# Mutations at a nanobody's interface with ribosomal protein bL17

The target is the bacterial large ribosomal subunit protein bL17.

Target sequence: MKNRKLGRDSAHRKALLRNLSTSLIVHGRIETTEKKAMELRSVADKLVTLAKRGDLHARREAAKIVFNVVADEKTGQTALQKLFDEVGPKYADRNGGYTRVIKTEMRRGDAAPMAIIEFV

Starting nanobody, numbered sequentially rather than by an antibody scheme: QVQLVESGGGLVQPGRSLRLSCAASGYISSISVLAWYRQAPGKQRELVASIFWFGGPEYADSVKGRFTISRDNGKNTVYLQMNSLKPEDTAVYYCNVMDHDYWGQGTQVTVSS

The predicted pose of the binder on its target:
């Protein structure tokens, strides 16, 4: 039913995934379609792996994905800072599986299945 | 549940302008990604413009410089300003919440001399 053809789908999908991954870091959990949540899981794993390394190169690679936005209004902490200062250390002893996808409501008719993706 | 209602379509001559509106009933997250799609008769639906909360708007090449997507703070409304309309822009235009896959029912735009 939905068709997004005409040559722009990969660029828009990349921008969409950047927005969703940034939101996931800022809020710790987001709701989206199940399909998008599954795609986002691999992006989130890459970001956590970079955050666990924590060196300058890892920060530069993560910055290509995570937008330079404020995550915590009280401290001025950015999303990238939150990724490296909070998320990476939280999972220092874990190898993979940093997020879970939880199916939520089934909408009737032709609607896409929904899910929540969150850090474990 | 969110319902999306498009408006602002119509019949116009080439070179003229239209502004489409998409009003949401219910809550749309400020972090949602909103889009306009269009579908001409016998063709596949295509992405026209997206407005990303982070990184700003994106446009299909065929409409760059002519169309502008915008979001109205506090009114749950997204707009598509369509300038310099061409017959090739004739289509039904749909509003979409990309991250949740909500769709409107569409508004017809016809550009003919």
């Amino acid at each position: 039913m939905k068709n997004r053809k005409l040559g722009r789908d990969s660029a828009h999908r990349k921008a969409l995934l950047r927005n969703l991954s940034t939101s996931l870091i800022v809020h710790g959990r987001i709701e989206t379609t199940e399909k998008k949540a599954m795609e986002l899981r691999s992006v989130a794993d890459k970001l956590v792996t970079l955050a666990k390394r924590g060196d300058l190169h890892a920060r530069r690679e993560a910055a290509k994905i995570v937008f330079n936005v404020v995550a915590d209004e009280k401290t001025g902490q950015t999303a990238l800072q939150k990724l490296f200062d909070e998320v990476g250390p939280k999972y220092a002893d874990r190898n993979g599986g940093y997020t879970r996808v939880i199916k939520t409501e089934m909408r009737r008719g032709d609607a896409a299945p929904m899910a929540i993706i969150e850090f474990v | 549940q969110v319902q999306l209602v498009e408006s602002g379509g119509g019949l116009v001559q080439p070179g003229r302008s239209l502004r489409l509106s998409c009003a949401a009933s219910g809550y749309i997250s400020s972090i949602s990604v909103l889009a306009w799609y269009r579908q001409a008769p016998g063709k596949q639906r295509e992405l026209v413009a997206s407005i990303f909360w982070f990184g700003g708007p994106e446009y299909a090449d065929s409409v760059k410089g002519r169309f502008t997507i915008s979001r109205d703070n506090g009114k749950n409304t997204v707009y598509l300003q369509m300038n310099s309309l061409k017959p090739e822009d004739t289509a039904v235009y749909y509003c979409n919440v990309m991250d949740h896959d909500y769709w409107g029912q569409g508004t017809q735009v016809t550009v003919s001399s």

All structures and effects on binding described here come from computational prediction, not from measurement.

## CDR2 and the ends of the neighbouring loops

The first mutant is F52V+Y102T. In the starting design, which serves as the template, CDR2 residue F52 lies against the target's helical residues H12, A15, L16 and N19, while CDR3 residue Y102 rests on the target's R107. Predicted binding after F52V+Y102T deteriorates sharply, and no reliable complex emerges. Removing two aromatic rings probably costs considerable buried surface, though their shares cannot be separated.

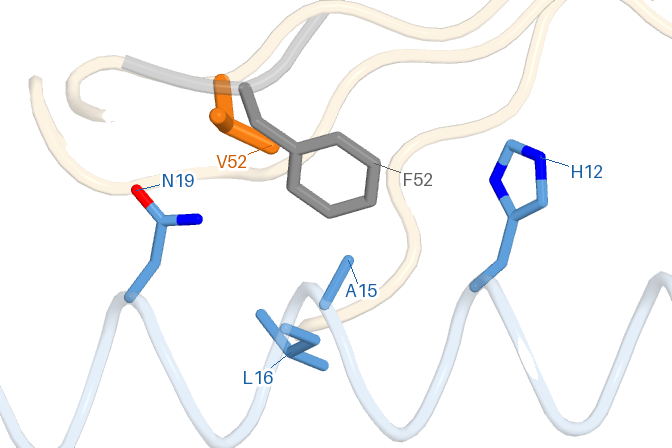
F52V beside target residues H12, A15, L16 and N19, with the old side chain gray, the new one orange and the target's residues blue. These views use one predicted model apiece and draw its polar contacts as dashes; the discussion ignores those that don't recur across predictions.

D101W replaces a CDR3 aspartate that touches the target's A112. As a result of D101W, predicted affinity falls steeply. The binder's placement becomes uncertain, perhaps because a bulky indole suits this arginine-bearing stretch of the target less well than a small acid.

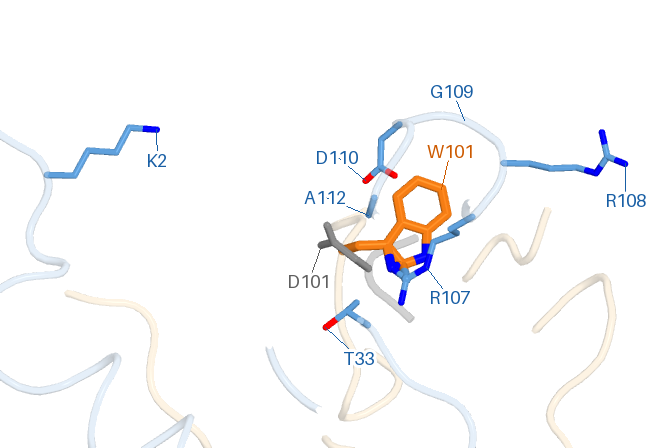
D101W with target residues including T33, R107, D110 and A112.

F54M alters a CDR2 residue whose backbone hydrogen-bonds to the target's N19 and whose ring meets N19, T22, F67 and V69. Under this mutant, interaction with the target is predicted to be disfavoured. No dependable pose is found; flexible methionine may be a poor substitute for a flat, rigid ring.

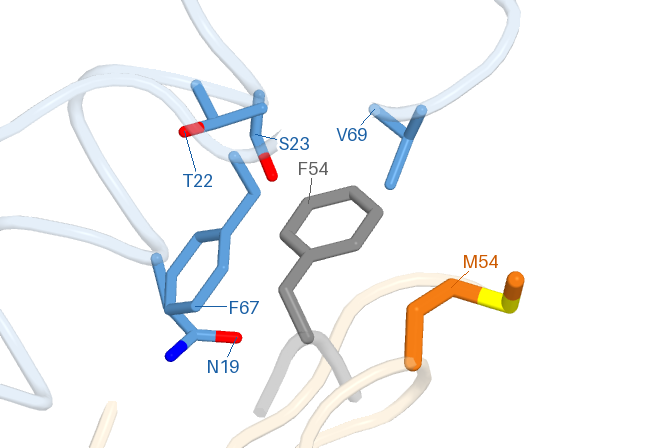
F54M, laid onto the template's pose, with target residues N19, T22, F67 and V69.

F54L offers the same patch a branched side chain. Grafting F54L onto the template loosens its modelled grip, again leaving the pose unresolved. Since methionine and leucine are both hydrophobic, the patch seems to need the size or shape of the ring as well.

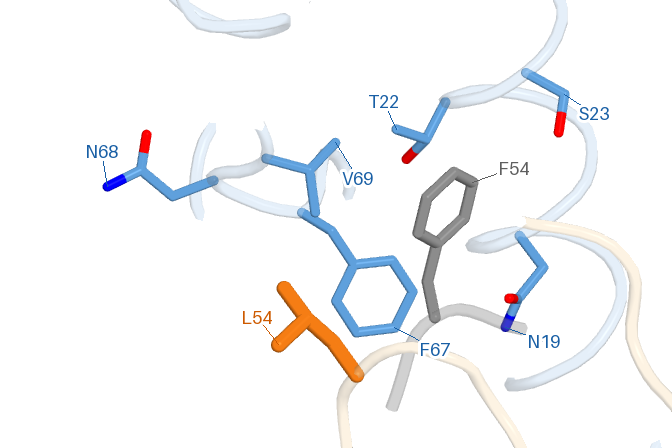
F54L with target residues N19, T22, F67 and V69.

I31P+Y102F changes CDR1 residue I31, which grazes the target's S23 and H27, and removes the hydroxyl from the tyrosine on the target's R107. With this pair, predicted binding suffers, and the complex cannot be modelled with confidence. Proline may constrain CDR1 unfavourably, or the hydroxyl may matter. The template is still the starting design.

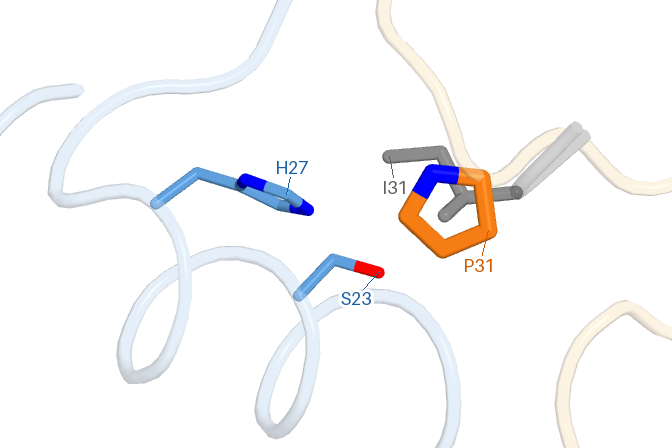
I31P with target residues S23 and H27.

## The centre of CDR3

M98E changes a CDR3 methionine that engages the target only through a backbone hydrogen bond to K36. Predicted binding after M98E improves greatly, and this mutant becomes the template. The glutamate keeps that bond, forms a salt bridge with the target's R8, hydrogen-bonds to H12 and packs against R8, H12 and L16. In the binder's framework, Y37 gains contacts with the target's L6 and R8, and L47 pairs with the L6 backbone. The binder's D61 gives up its salt bridge to R8, and D101 its packing on A112. The likely explanation is that a long acidic side chain holds R8 and H12 together, helping the target's N-terminal segment settle against the framework.

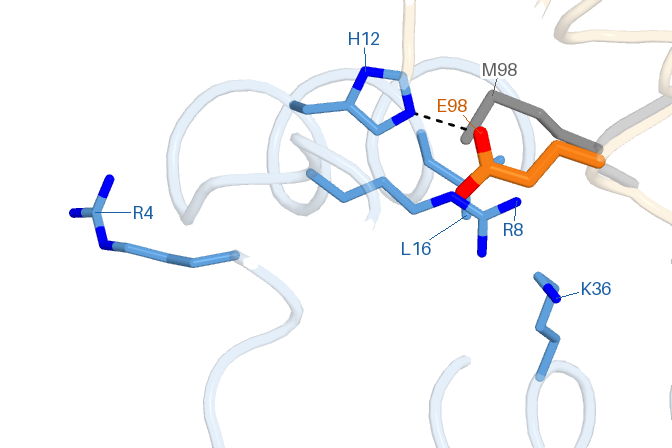
M98E with target residues R8, H12, L16 and K36.

D99L alters the next residue, whose backbone hydrogen-bonds to T32 and T33 of a target strand. As a result of D99L, computed affinity drops markedly. Leucine keeps both bonds and reaches the target's L20, and the binder's D101 returns to A112. However, Y37 and L47 lose their links to the target's L6, and the binder's S32 leaves N19. The new hydrophobic contact may come at the expense of the fit elsewhere.

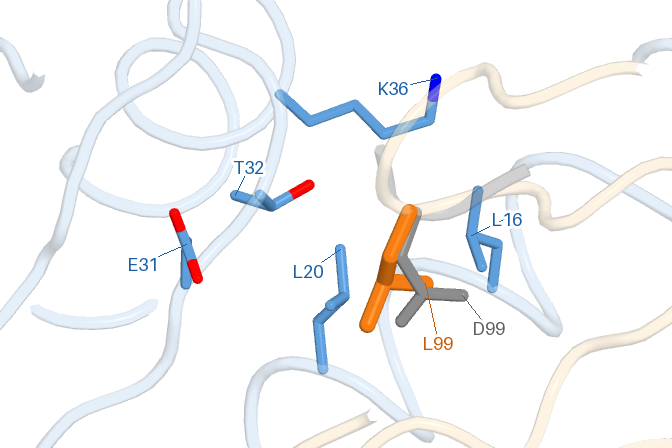
D99L with target residues L16, L20, T32 and K36.

D99T puts a small polar residue at the same strand-bonding position. Under this mutant, interaction with the target is predicted to be essentially unaffected, and the template keeps D99. Both backbone bonds survive. The binder's I31 picks up the target's I30, while S32, Y37 and L47 lose contacts with the target's N19, R8 and G7, respectively. A negative charge is apparently dispensable here.

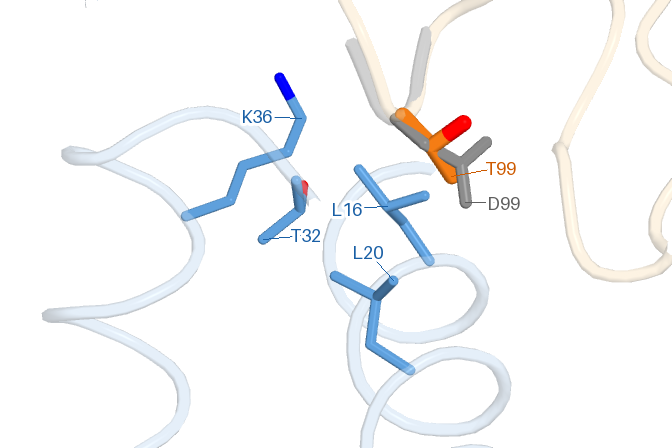
D99T with target residues L16, L20, T32 and K36.

N96D charges a CDR3 asparagine that hydrogen-bonds to the target's R8. Grafting N96D onto the template greatly loosens its predicted grip. The aspartate forms a salt bridge with the target's K5 instead, and the binder's D101 takes up R8. Although R45 and W103 of the binder also gain contacts, E98 no longer packs on the target's R8 and L16, nor Y37 on L6. The extra acid seems to draw the basic N-terminal segment into a less favourable arrangement.

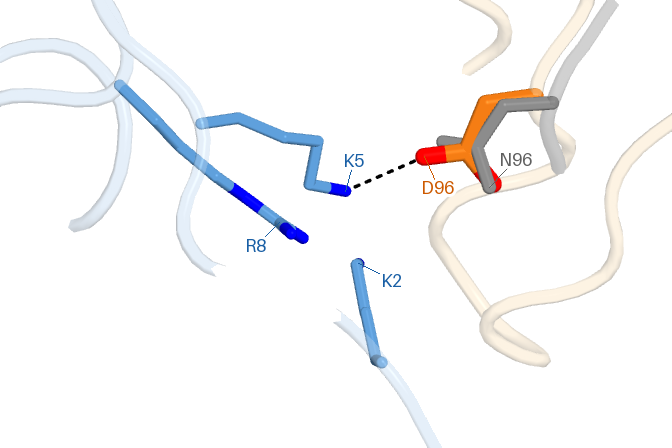
N96D with target residues K2, K5 and R8.

D99I returns to the residue bonded to the target's T32 and T33. Here, modelled binding suffers. Isoleucine retains the backbone bonds and packs against the target's L20 and T32, but the pose shifts. The binder's S50 and D101 gain contacts with H12 and A112, while Y37 releases the target's L6 and R8, and S32 releases N19. As with leucine, reaching L20 does not appear to repay the disturbance.

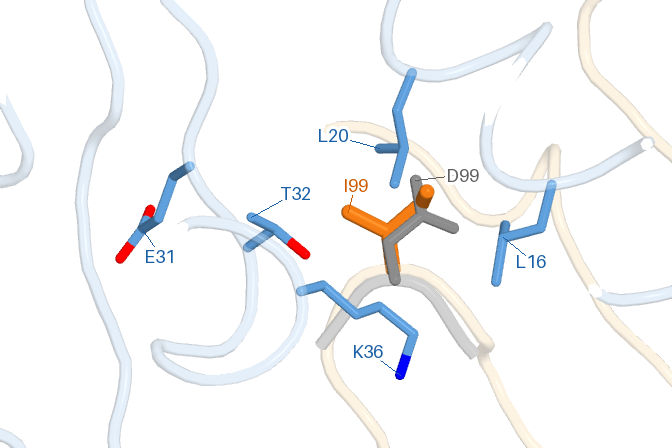
D99I with target residues L16, L20, T32 and K36.

E98D shortens the glutamate that engages the target's R8, H12, L16 and K36 by one methylene. Predicted binding after E98D deteriorates severely. Only the backbone bond to K36 remains, and the binder loses its hold on the target's L6 and the S32 contact with N19. Methionine offers length without charge and aspartate charge without length, which suggests that this site needs both.

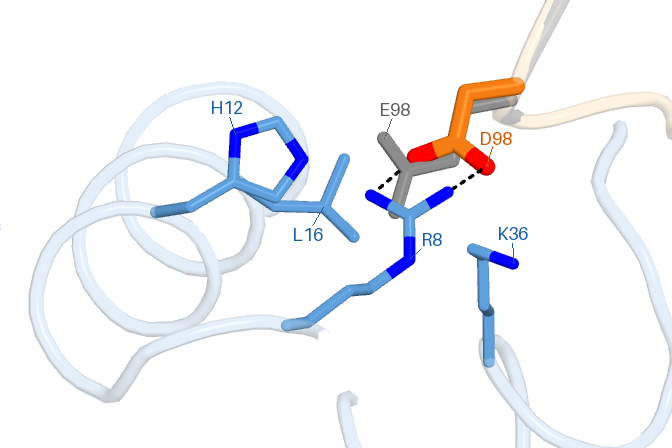
E98D with target residues R8, H12, L16 and K36.

## The face of the target helix and its margins

F52L, made in the M98E template, replaces the ring covering the target's H12, A15, L16 and N19. As a result of F52L, predicted affinity decreases drastically, with no trustworthy pose. This single mutation shows that position 52 matters in its own right, probably because leucine cannot cover the helix as broadly as phenylalanine.

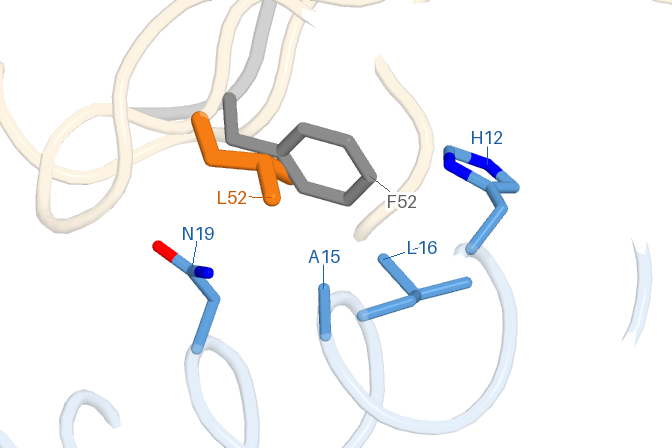
F52L with target residues H12, A15, L16 and N19.

F52L+Y102P combines that change with a proline in place of the tyrosine on the target's R107. Under this mutant, interaction is predicted to be strongly disfavoured, and the binder again lacks a settled position. F52L alone could account for this, so the proline's own effect is unknown.

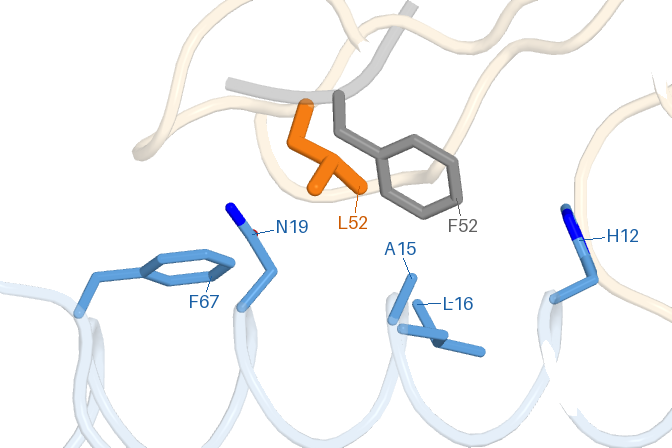
F52L in the double mutant, with target residues H12, A15, L16, N19 and F67.

S50Y enlarges a CDR2 serine that only brushes the target's H12 in the template. Grafting on S50Y substantially loosens the modelled grip. Tyrosine does pack against H12, but the binder's Y37 and L47 both lose the target's L6. The ring plausibly takes up room that the N-terminal segment needs.

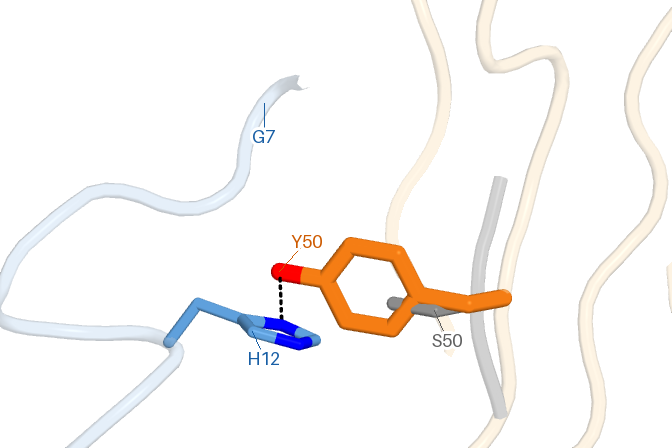
S50Y with target residues G7 and H12.

V33Q+D101K changes a CDR1 valine in light contact with the target's H12 and L16, and an aspartate that now makes a backbone hydrogen bond to the target's R107. With these mutations, predicted binding suffers heavily, and no credible complex is obtained. A larger polar residue beside L16 or a positive charge near R107 could each be responsible.

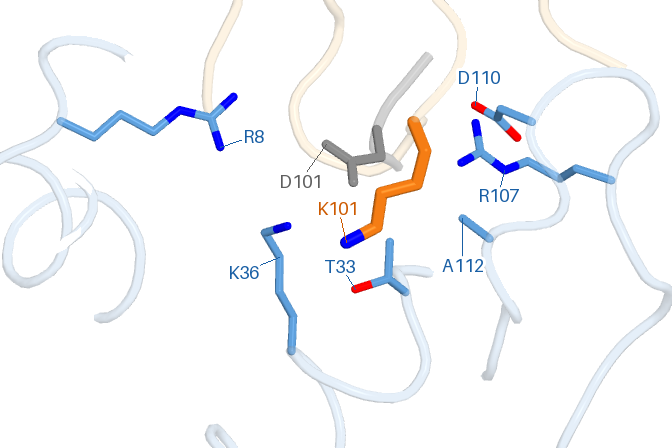
D101K, laid onto the template's pose, with target residues including K36, R107, D110 and A112.

W53R replaces a CDR2 tryptophan that makes only glancing contact with the target's N19 in the template. Predicted binding after W53R improves, and the template now carries M98E+W53R. The arginine hydrogen-bonds to the target's S23 and, through its backbone, to N19, although the binder's F52 and H100 lose packing with the target's L16 and E31, respectively. This polar part of the helix seems better served by a long hydrogen-bond donor than by a little-used ring.

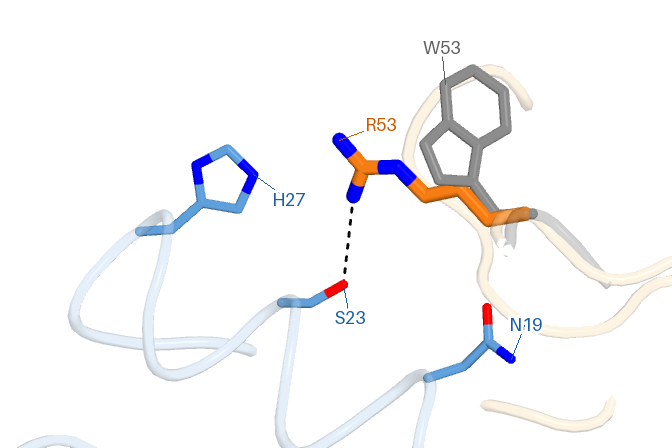
W53R with target residues N19, S23 and H27.

## The outer loops and the target strand

S30R+P57T changes one residue in CDR1 and one in CDR2, neither in steady contact with the target. As a result of S30R+P57T, computed affinity increases, and both mutations join the template. R30 packs against the target's H27, whereas T57 still makes no stable contact. Its neighbour E58 now rests on the target's H12, while also approaching the like-charged D9. Arginine may extend the interface and replacing proline may relax CDR2, but neither mutation is tested alone.

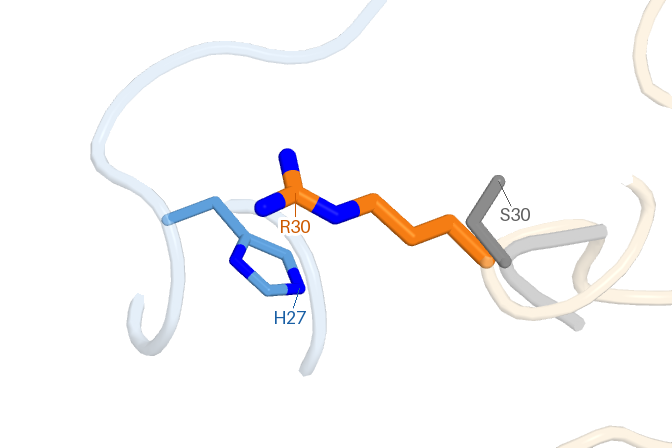
S30R with target residue H27.

D99N turns the aspartate bonded to the target's T32 and T33 into its neutral amide. Under this mutant, interaction is predicted to be strongly disfavoured. Both backbone bonds persist, and the binder's R45 even gains contact with the target's L6. The contacts do not explain the decline, and loss of charge is an incomplete answer, since threonine is tolerated in an earlier template.

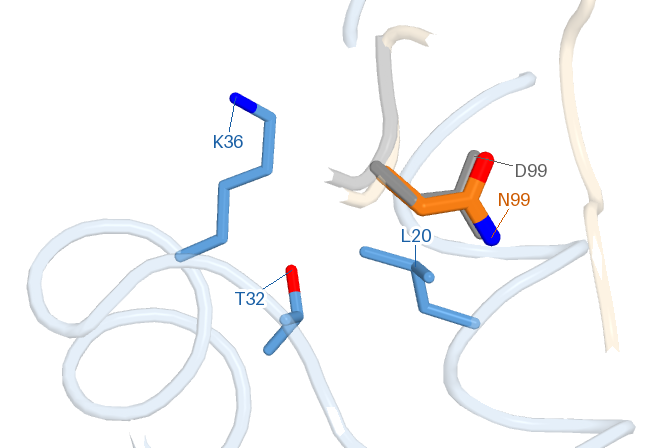
D99N with target residues L20, T32 and K36.

## The interface as a whole

The best design carries S30R+W53R+P57T+M98E. It has a confidently modelled interface and is predicted to bind far better than the starting nanobody.

Final sequence: QVQLVESGGGLVQPGRSLRLSCAASGYISRISVLAWYRQAPGKQRELVASIFRFGGTEYADSVKGRFTISRDNGKNTVYLQMNSLKPEDTAVYYCNVEDHDYWGQGTQVTVSS

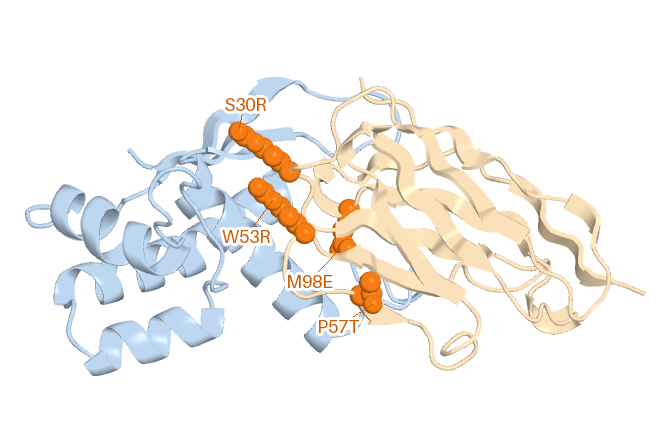
The final complex, with the target pale blue, the binder pale orange and the side chains that differ from the start as orange spheres.

The predictions favour a glutamate at binder position 98, long enough to reach the target's R8 and H12, supported by a neutral N96. They also favour phenylalanine at 52 and 54, covering the target helix and the adjoining F67 and V69. Further along that helix, arginine at 53 supplies hydrogen bonds to the target's S23 and, in the final model, H27. Arginine at 30 also reaches H27, though its benefit is seen only together with T57. Position 99 binds the target strand through its backbone and accepts aspartate or threonine. D101 and Y102 are best retained beside the target's A112 and R107, although Y102 is never varied alone.

The models argue against aliphatic replacements for the two phenylalanines, a shorter acid at 98, an extra acid at 96, leucine, isoleucine or asparagine at 99, and bulky rings at 50 or 101. Above all, a new local contact is not expected to help if it costs the framework residues Y37 and L47 their hold on the target's N-terminal segment.